Substitutions in a nanobody modelled against a Lachnospiraceae PadR-family protein

A tyrosine on one helix of the target met all three CDR loops of the starting nanobody (VHH). The target was the transcription regulator PadR N-terminal domain-containing protein from Lachnospiraceae. Every structure and every effect on binding described here was computed rather than measured.

Target sequence: MKKAVIEMLILKLLSESDMYGYQITQEFKKRSNQQFTVLEGSMYPILYRLADMGCISFYEKKTGVRKTRVYYHIEKLGSERLEEMKEEFYHAVEVAGFLLESKEGECIGEPGAKLGGI

Starting nanobody: EVQLVESGGRLVRTGGSLRLSCAASGFTSDFYIVGWFRQAPGKEREVVAAILAAVGGPWHADFVKGRFTISRDNAKNTVYLQMNSLKPEDTAVYYCAARDLRNDDRDYDYWGQGTQVTVSS

Backbone model:
């Protein structure tokens, strides 16, 4: 799965609740019915970049005497980016779906053009 | 090997300001968190603030929010804790610590020796 799609899905998960890194990986696994796992080597660089852009923040929460847990929280900018990414993704799917099923001479959005099942 | 050396702890008056420094070396990647902890006599060590080392995404505990600011200097591999509006209850040994970002739910992996901050009334 492309890095940009993983980024969008991380923002989606965090839009529902704050999570720590392991929890995010478990949510991907659970919701995909074990069909998708995100490697730590892929996830943490994305989290780092999202924090750098101000799309998410982190905080530490004490979970034991000497233990702290790092939670990630989506910020307003991150919610705005999520909506932008969703629009871009669905548009790309629409255009790709048309191009994959179109015939010579057909143009998206013109009279007589068809978009299969989307 | 990761090494963390704190400096800057001293005696200051209530309402005063102080900046702590943590010189960090030996990291093999940029994906780690540097945190400041403190421990007052007879109390448990507690996290004060933390920062994503390479990008400077800071976080501060609620009890210091608005008074303390964590920051970093990329050129010097140094993390700072600017402490303003100091109160006697801020008196503690302050520790710099680091953890790999991928270790997000256990003790920090590396610790400095600590620097004493004393706030007099």

Numbering is sequential along each chain and follows no antibody scheme. The tyrosine, target Y48, was surrounded by binder residues including F31, L52 and L101. The site extended over the target's strands, where F58 and V70 offered nonpolar surface and E60 formed a salt bridge with binder R99. Each variant was made from the current lead, initially the starting nanobody, and compared with it.

The first substitution, Y108E, replaced a CDR3 tyrosine that lay against target E60 and hydrogen-bonded to it. Predicted affinity decreased sharply. No reliable binding mode emerged, but a carboxylate here would probably lose the hydrogen bond and repel E60.

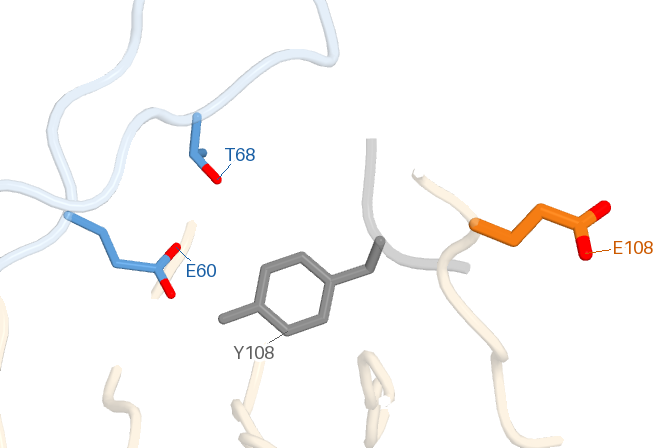
Y108E laid onto the earlier pose, with the old side chain in gray, the new one in orange and target E60 and T68 in blue. Each close-up shows one of several predicted models, with close polar atoms joined by dashes; some don't hold up in repeat predictions, and the text doesn't count them.

Y108R exchanged the same partner of target E60 for arginine. The calculation strongly disfavored it and left the complex uncertain. A complementary charge apparently could not stand in for the tyrosine's ring and hydroxyl.

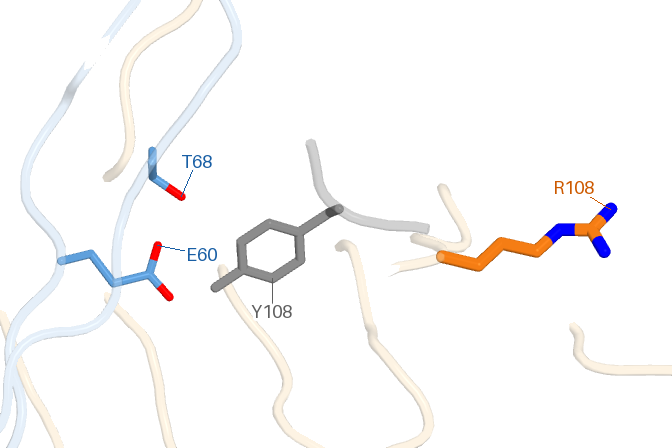
Y108R laid onto the earlier pose, beside target E60 and T68.

In CDR2, L52I altered a leucine that rested against target Y48 and F58. The modelled interaction became weaker, and the new contacts could not be assigned. Isoleucine branches closer to the backbone than leucine and may have fitted these rings less easily.

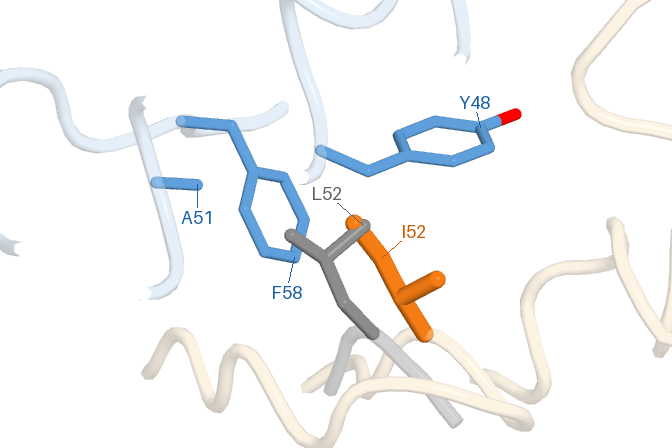
L52I with target Y48, A51 and F58.

I51N and D104L were introduced together. Binder I51 in CDR2 only grazed target F58. D104 in CDR3 contacted target Y20 and V70, hydrogen-bonded to Y44 and the G21 backbone, and shared a main-chain hydrogen bond with V70. Predicted affinity decreased, with no dependable structure to inspect. Loss of the aspartate's polar contacts may have contributed, but the two substitutions could not be separated.

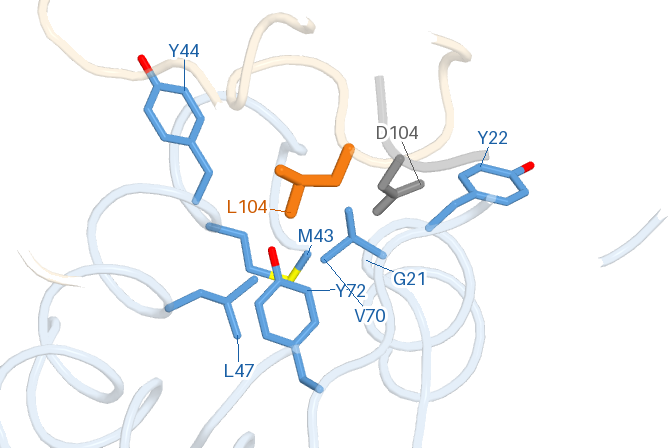
D104L among target G21, Y22, M43, Y44, L47, V70 and Y72.

D104Y, made alone, put an aromatic ring where the aspartate had bonded to target G21 and Y44. It was disfavored by the calculation, which could not place the nanobody with confidence. Tyrosine presumably failed to recover enough packing to offset the bonds it displaced.

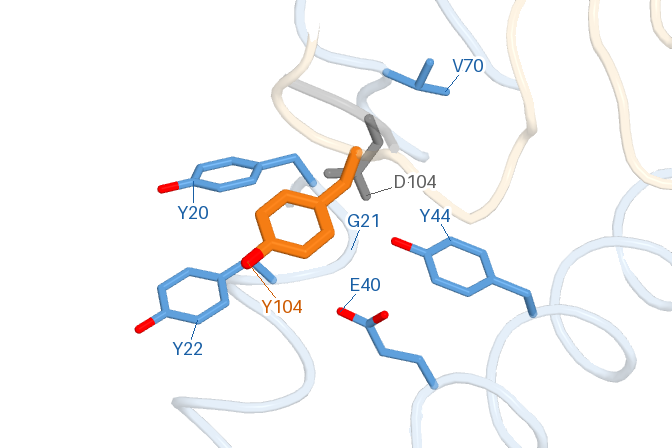
D104Y with target Y20, G21, Y22, E40, Y44 and V70.

Another variant combined I33Y in CDR1 with V55Y in CDR2. The isoleucine had touched target F58 and V70, and the valine target Y48 and D52. The modelled interaction became much weaker and its geometry unclear. Crowding by one or both larger rings was a plausible cause.

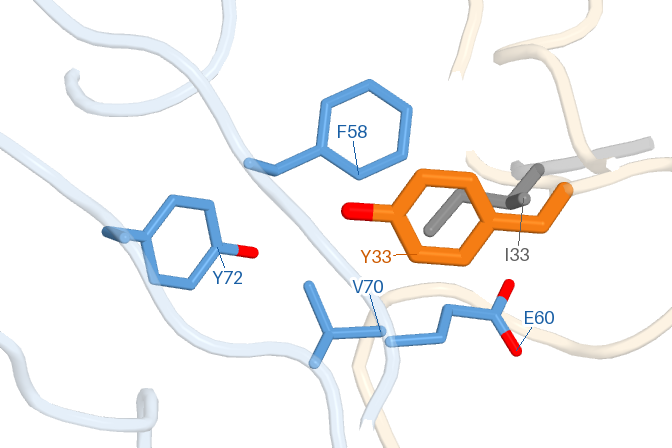
I33Y with target F58, E60, V70 and Y72.

D105N removed the charge from a CDR3 aspartate that lay against target R69 in a salt bridge. Predicted affinity fell. Although no trustworthy pose was obtained, the similar shapes of the two side chains pointed to the lost charge as the reason.

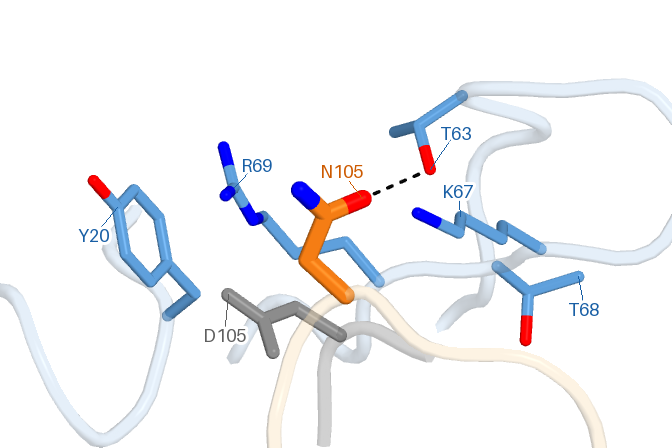
D105N near target Y20, T63, K67, T68 and R69.

D104V placed a small, branched hydrocarbon at the binder position that had hydrogen-bonded to target G21, Y44 and V70. The calculation disfavored it heavily and settled on no clear arrangement. Valine cannot form side-chain hydrogen bonds, and its branching at the β-carbon may also have disturbed the backbone pairing with V70.

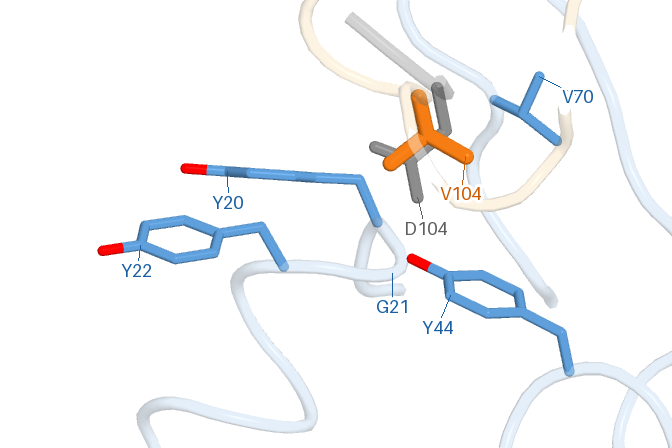
D104V with target Y20, G21, Y22, Y44 and V70.

R102A shortened a CDR3 arginine that leaned on target E40 and Y44. Predicted affinity increased, and this variant became the current lead. Alanine kept the contact with Y44 and gave up E40. The arginine had formed no salt bridge with E40 in the model, so its long, flexible side chain may have cost more to accommodate than it returned.

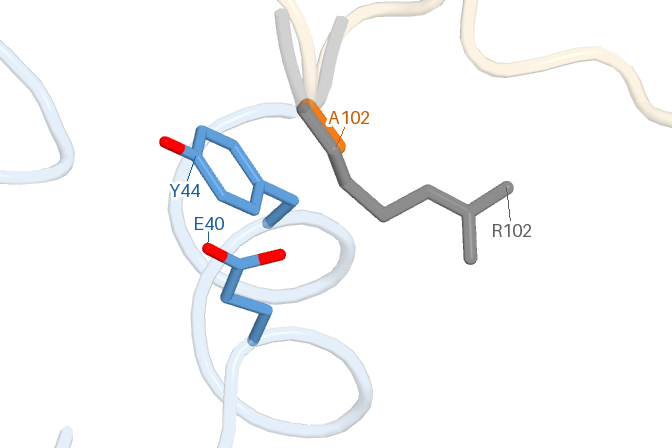
R102A beside target E40 and Y44.

In CDR1, F31D replaced a phenylalanine seated against target P45 and Y48. The modelled interaction weakened greatly. The aspartate scarcely reached Y48 and no longer met P45, although binder A50 gained contact with target E60. The proline and tyrosine rings probably needed a nonpolar cover that a short, charged side chain could not provide.

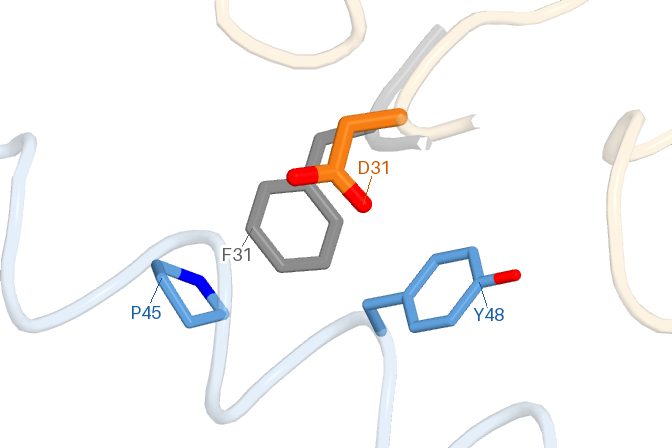
F31D beside target P45 and Y48.

V55N was paired with R106G. Binder V55 had contacted target Y48 and D52, while R106 in CDR3 made a main-chain hydrogen bond with target T68. The pair was favored by the calculation and joined R102A in the current lead. G106 retained that bond, and N55 only brushed D52. Nearby, binder L52 gained contact with target A51, and binder A53 with Y48 and D52, while binder D30 and A54 lost their interactions with Y48. A resettled CDR2 or a more flexible CDR3 might have helped, but neither substitution was tested alone.

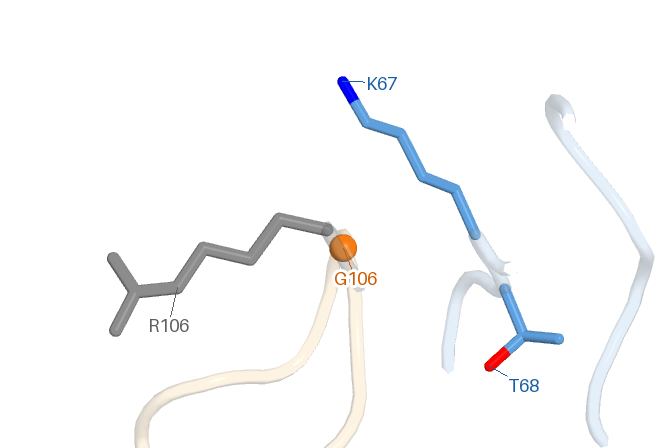
R106G with target K67 and T68.

Y108R was then made in this background, where the tyrosine still touched and hydrogen-bonded to target E60. Predicted affinity again dropped steeply, without a well-defined complex. The preference for tyrosine over arginine thus seemed to persist despite the changes elsewhere in the loops.

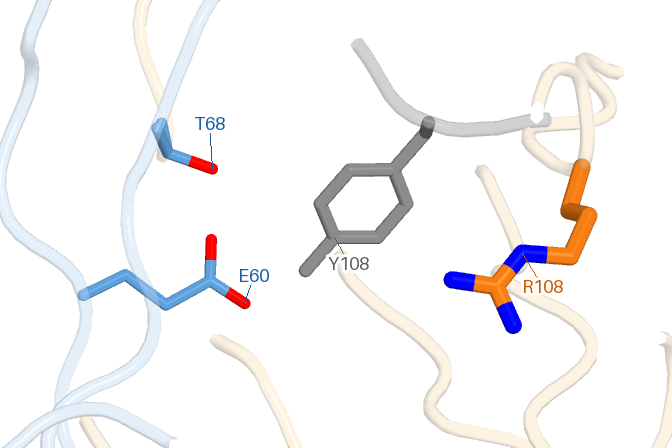
Y108R superimposed on the earlier design's pose, with target E60 and T68.

D104I replaced an aspartate that, in the current lead, hydrogen-bonded to target Y44 and the backbones of G21 and Y22, and met V70 through both packing and main-chain pairing. The modelled interaction became far weaker. Isoleucine lay against target Y20, Y22 and E40 but kept none of those hydrogen bonds. Binder E44 also lost a salt bridge with target K62, and binder W59 its contact with target E60. As with valine, β-branching may have pulled the backbone out of position.

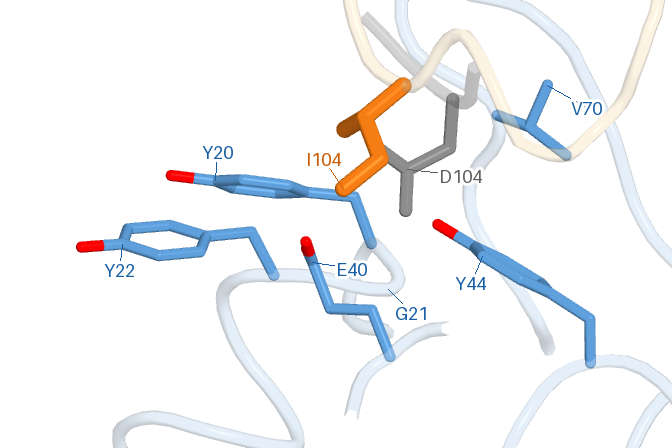
D104I among target Y20, G21, Y22, E40, Y44 and V70.

D105E lengthened the binder's acidic partner of target R69 by one methylene. Predicted affinity was essentially unchanged, and the current lead kept D105. Glutamate preserved the salt bridge and added a hydrogen bond to target T63, while binder D104 lost its packing against target V70. Taken with D105N, this suggested that charge mattered more than length.

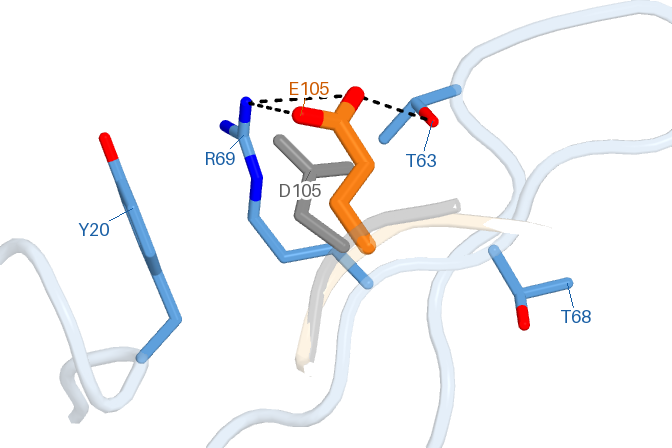
D105E with target Y20, T63, T68 and R69.

L52M introduced an unbranched side chain where leucine touched target Y48, A51 and F58. The modelled interaction grew stronger, and the substitution was carried forward. Methionine stayed against Y48 and F58, left A51 and reached target Y72. Its length and flexibility probably suited this aromatic cluster better than the branched shapes of leucine and isoleucine.

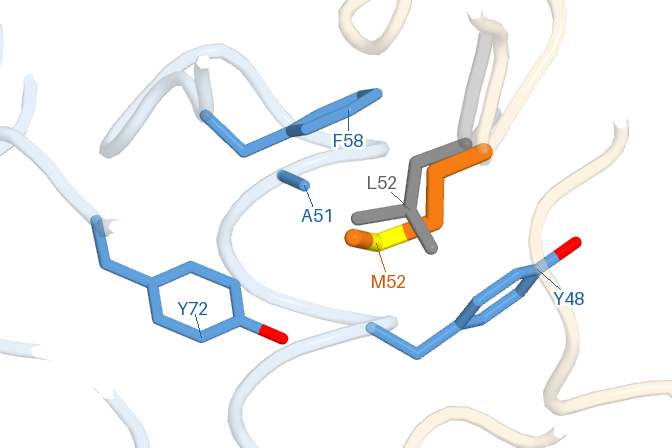
L52M with target Y48, A51, F58 and Y72.

G57A added a methyl group to a CDR2 glycine in marginal contact with target A51 and F58. Predicted affinity decreased. Alanine itself only skimmed F58, but its neighbors shifted: binder M52 traded target Y72 for A51, binder A53 lost its packing against Y48 and D52, and binder A54 and N55 moved against Y48. Glycine may have allowed a loop shape that seated the methionine better.

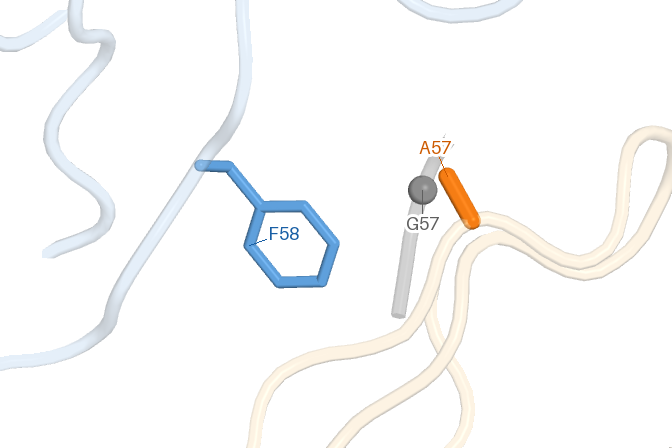
G57A beside target F58.

F31R and Y108G together replaced the binder's aromatic contacts with target P45 and Y48 and with target E60, respectively. The calculation strongly disfavored this variant and gave no reliable pose. Earlier substitutions at each position suggested that either loss could have been costly, though their shares here were unknown.

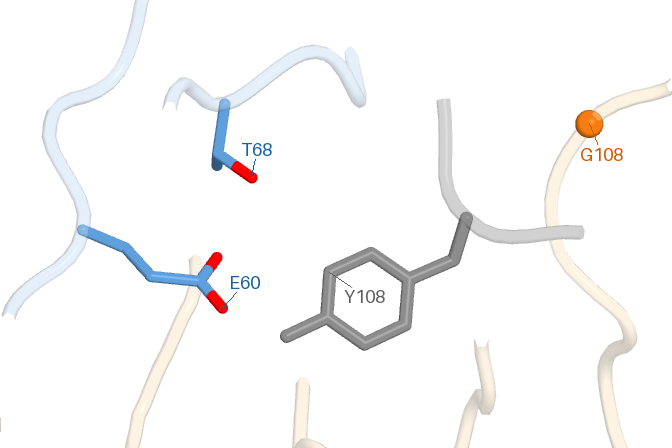
Y108G laid onto the earlier pose, with target E60 and T68.

D104W put tryptophan in place of the aspartate bonded to target G21, Y22, Y44 and V70. The modelled interaction stayed about as strong, and the current lead was retained. Tryptophan lay against target Y20, Y22 and R69 and preserved the main-chain bond to V70. Elsewhere, binder D30 gained contact with target Y48 and binder N55 hydrogen-bonded to target D52, while binder E44, V47 and W59 lost contacts with target K62, T68 and Y59, respectively. Broad packing with intact backbone pairing may have compensated for the missing side-chain hydrogen bonds, although the contacts did not explain why tyrosine had fared worse.

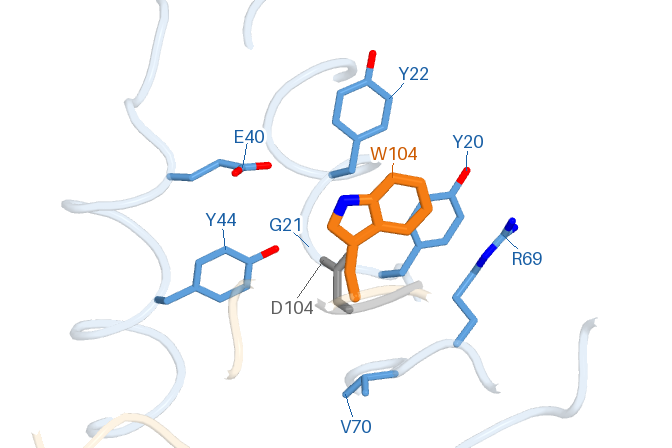
D104W among target Y20, G21, Y22, E40, Y44, R69 and V70.

The best design overall carried L52M, V55N, R102A and R106G. The calculation favored it over the starting nanobody by a large margin and predicted its interface with confidence.

Final nanobody: EVQLVESGGRLVRTGGSLRLSCAASGFTSDFYIVGWFRQAPGKEREVVAAIMAANGGPWHADFVKGRFTISRDNAKNTVYLQMNSLKPEDTAVYYCAARDLANDDGDYDYWGQGTQVTVSS

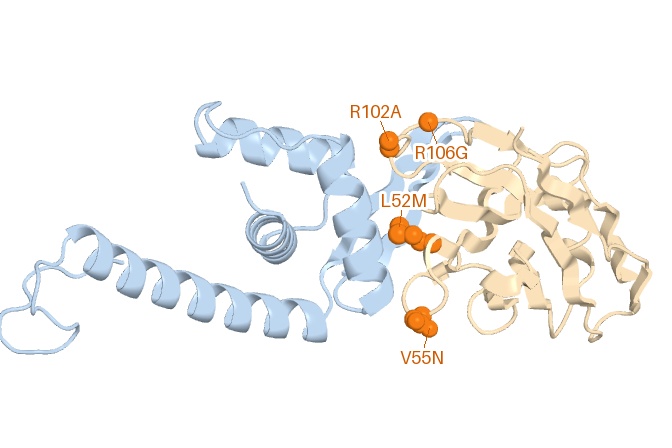
The whole final complex, with the target in pale blue, the binder in pale orange and the side chains that differ from the start as orange spheres.

Taken together, the predictions favored a binder that covered the target's aromatic surface with well-fitted nonpolar side chains: phenylalanine at 31 against target P45 and Y48, and methionine at 52 among target Y48, F58 and Y72. Binder I33, W59 and L101 extended this packing, although none was varied alone. Small residues were preferred at 57 and 102, and N55 and G106 were supported only as a pair.

On the polar side, the predictions favored tyrosine at 108 against target E60, alongside the unvaried salt bridge from binder R99, and either acidic residue at 105 opposite target R69. Position 104 was best served by a residue that kept main-chain pairing with target V70, whether a hydrogen-bonding aspartate or a broadly packing tryptophan. By the same calculations, the changes to avoid were charged replacements for the rings at 31 and 108, β-branched residues at 52 or 104, tyrosine at 104, a neutral amide at 105, alanine at 57, and the combinations of I33Y with V55Y and I51N with D104L.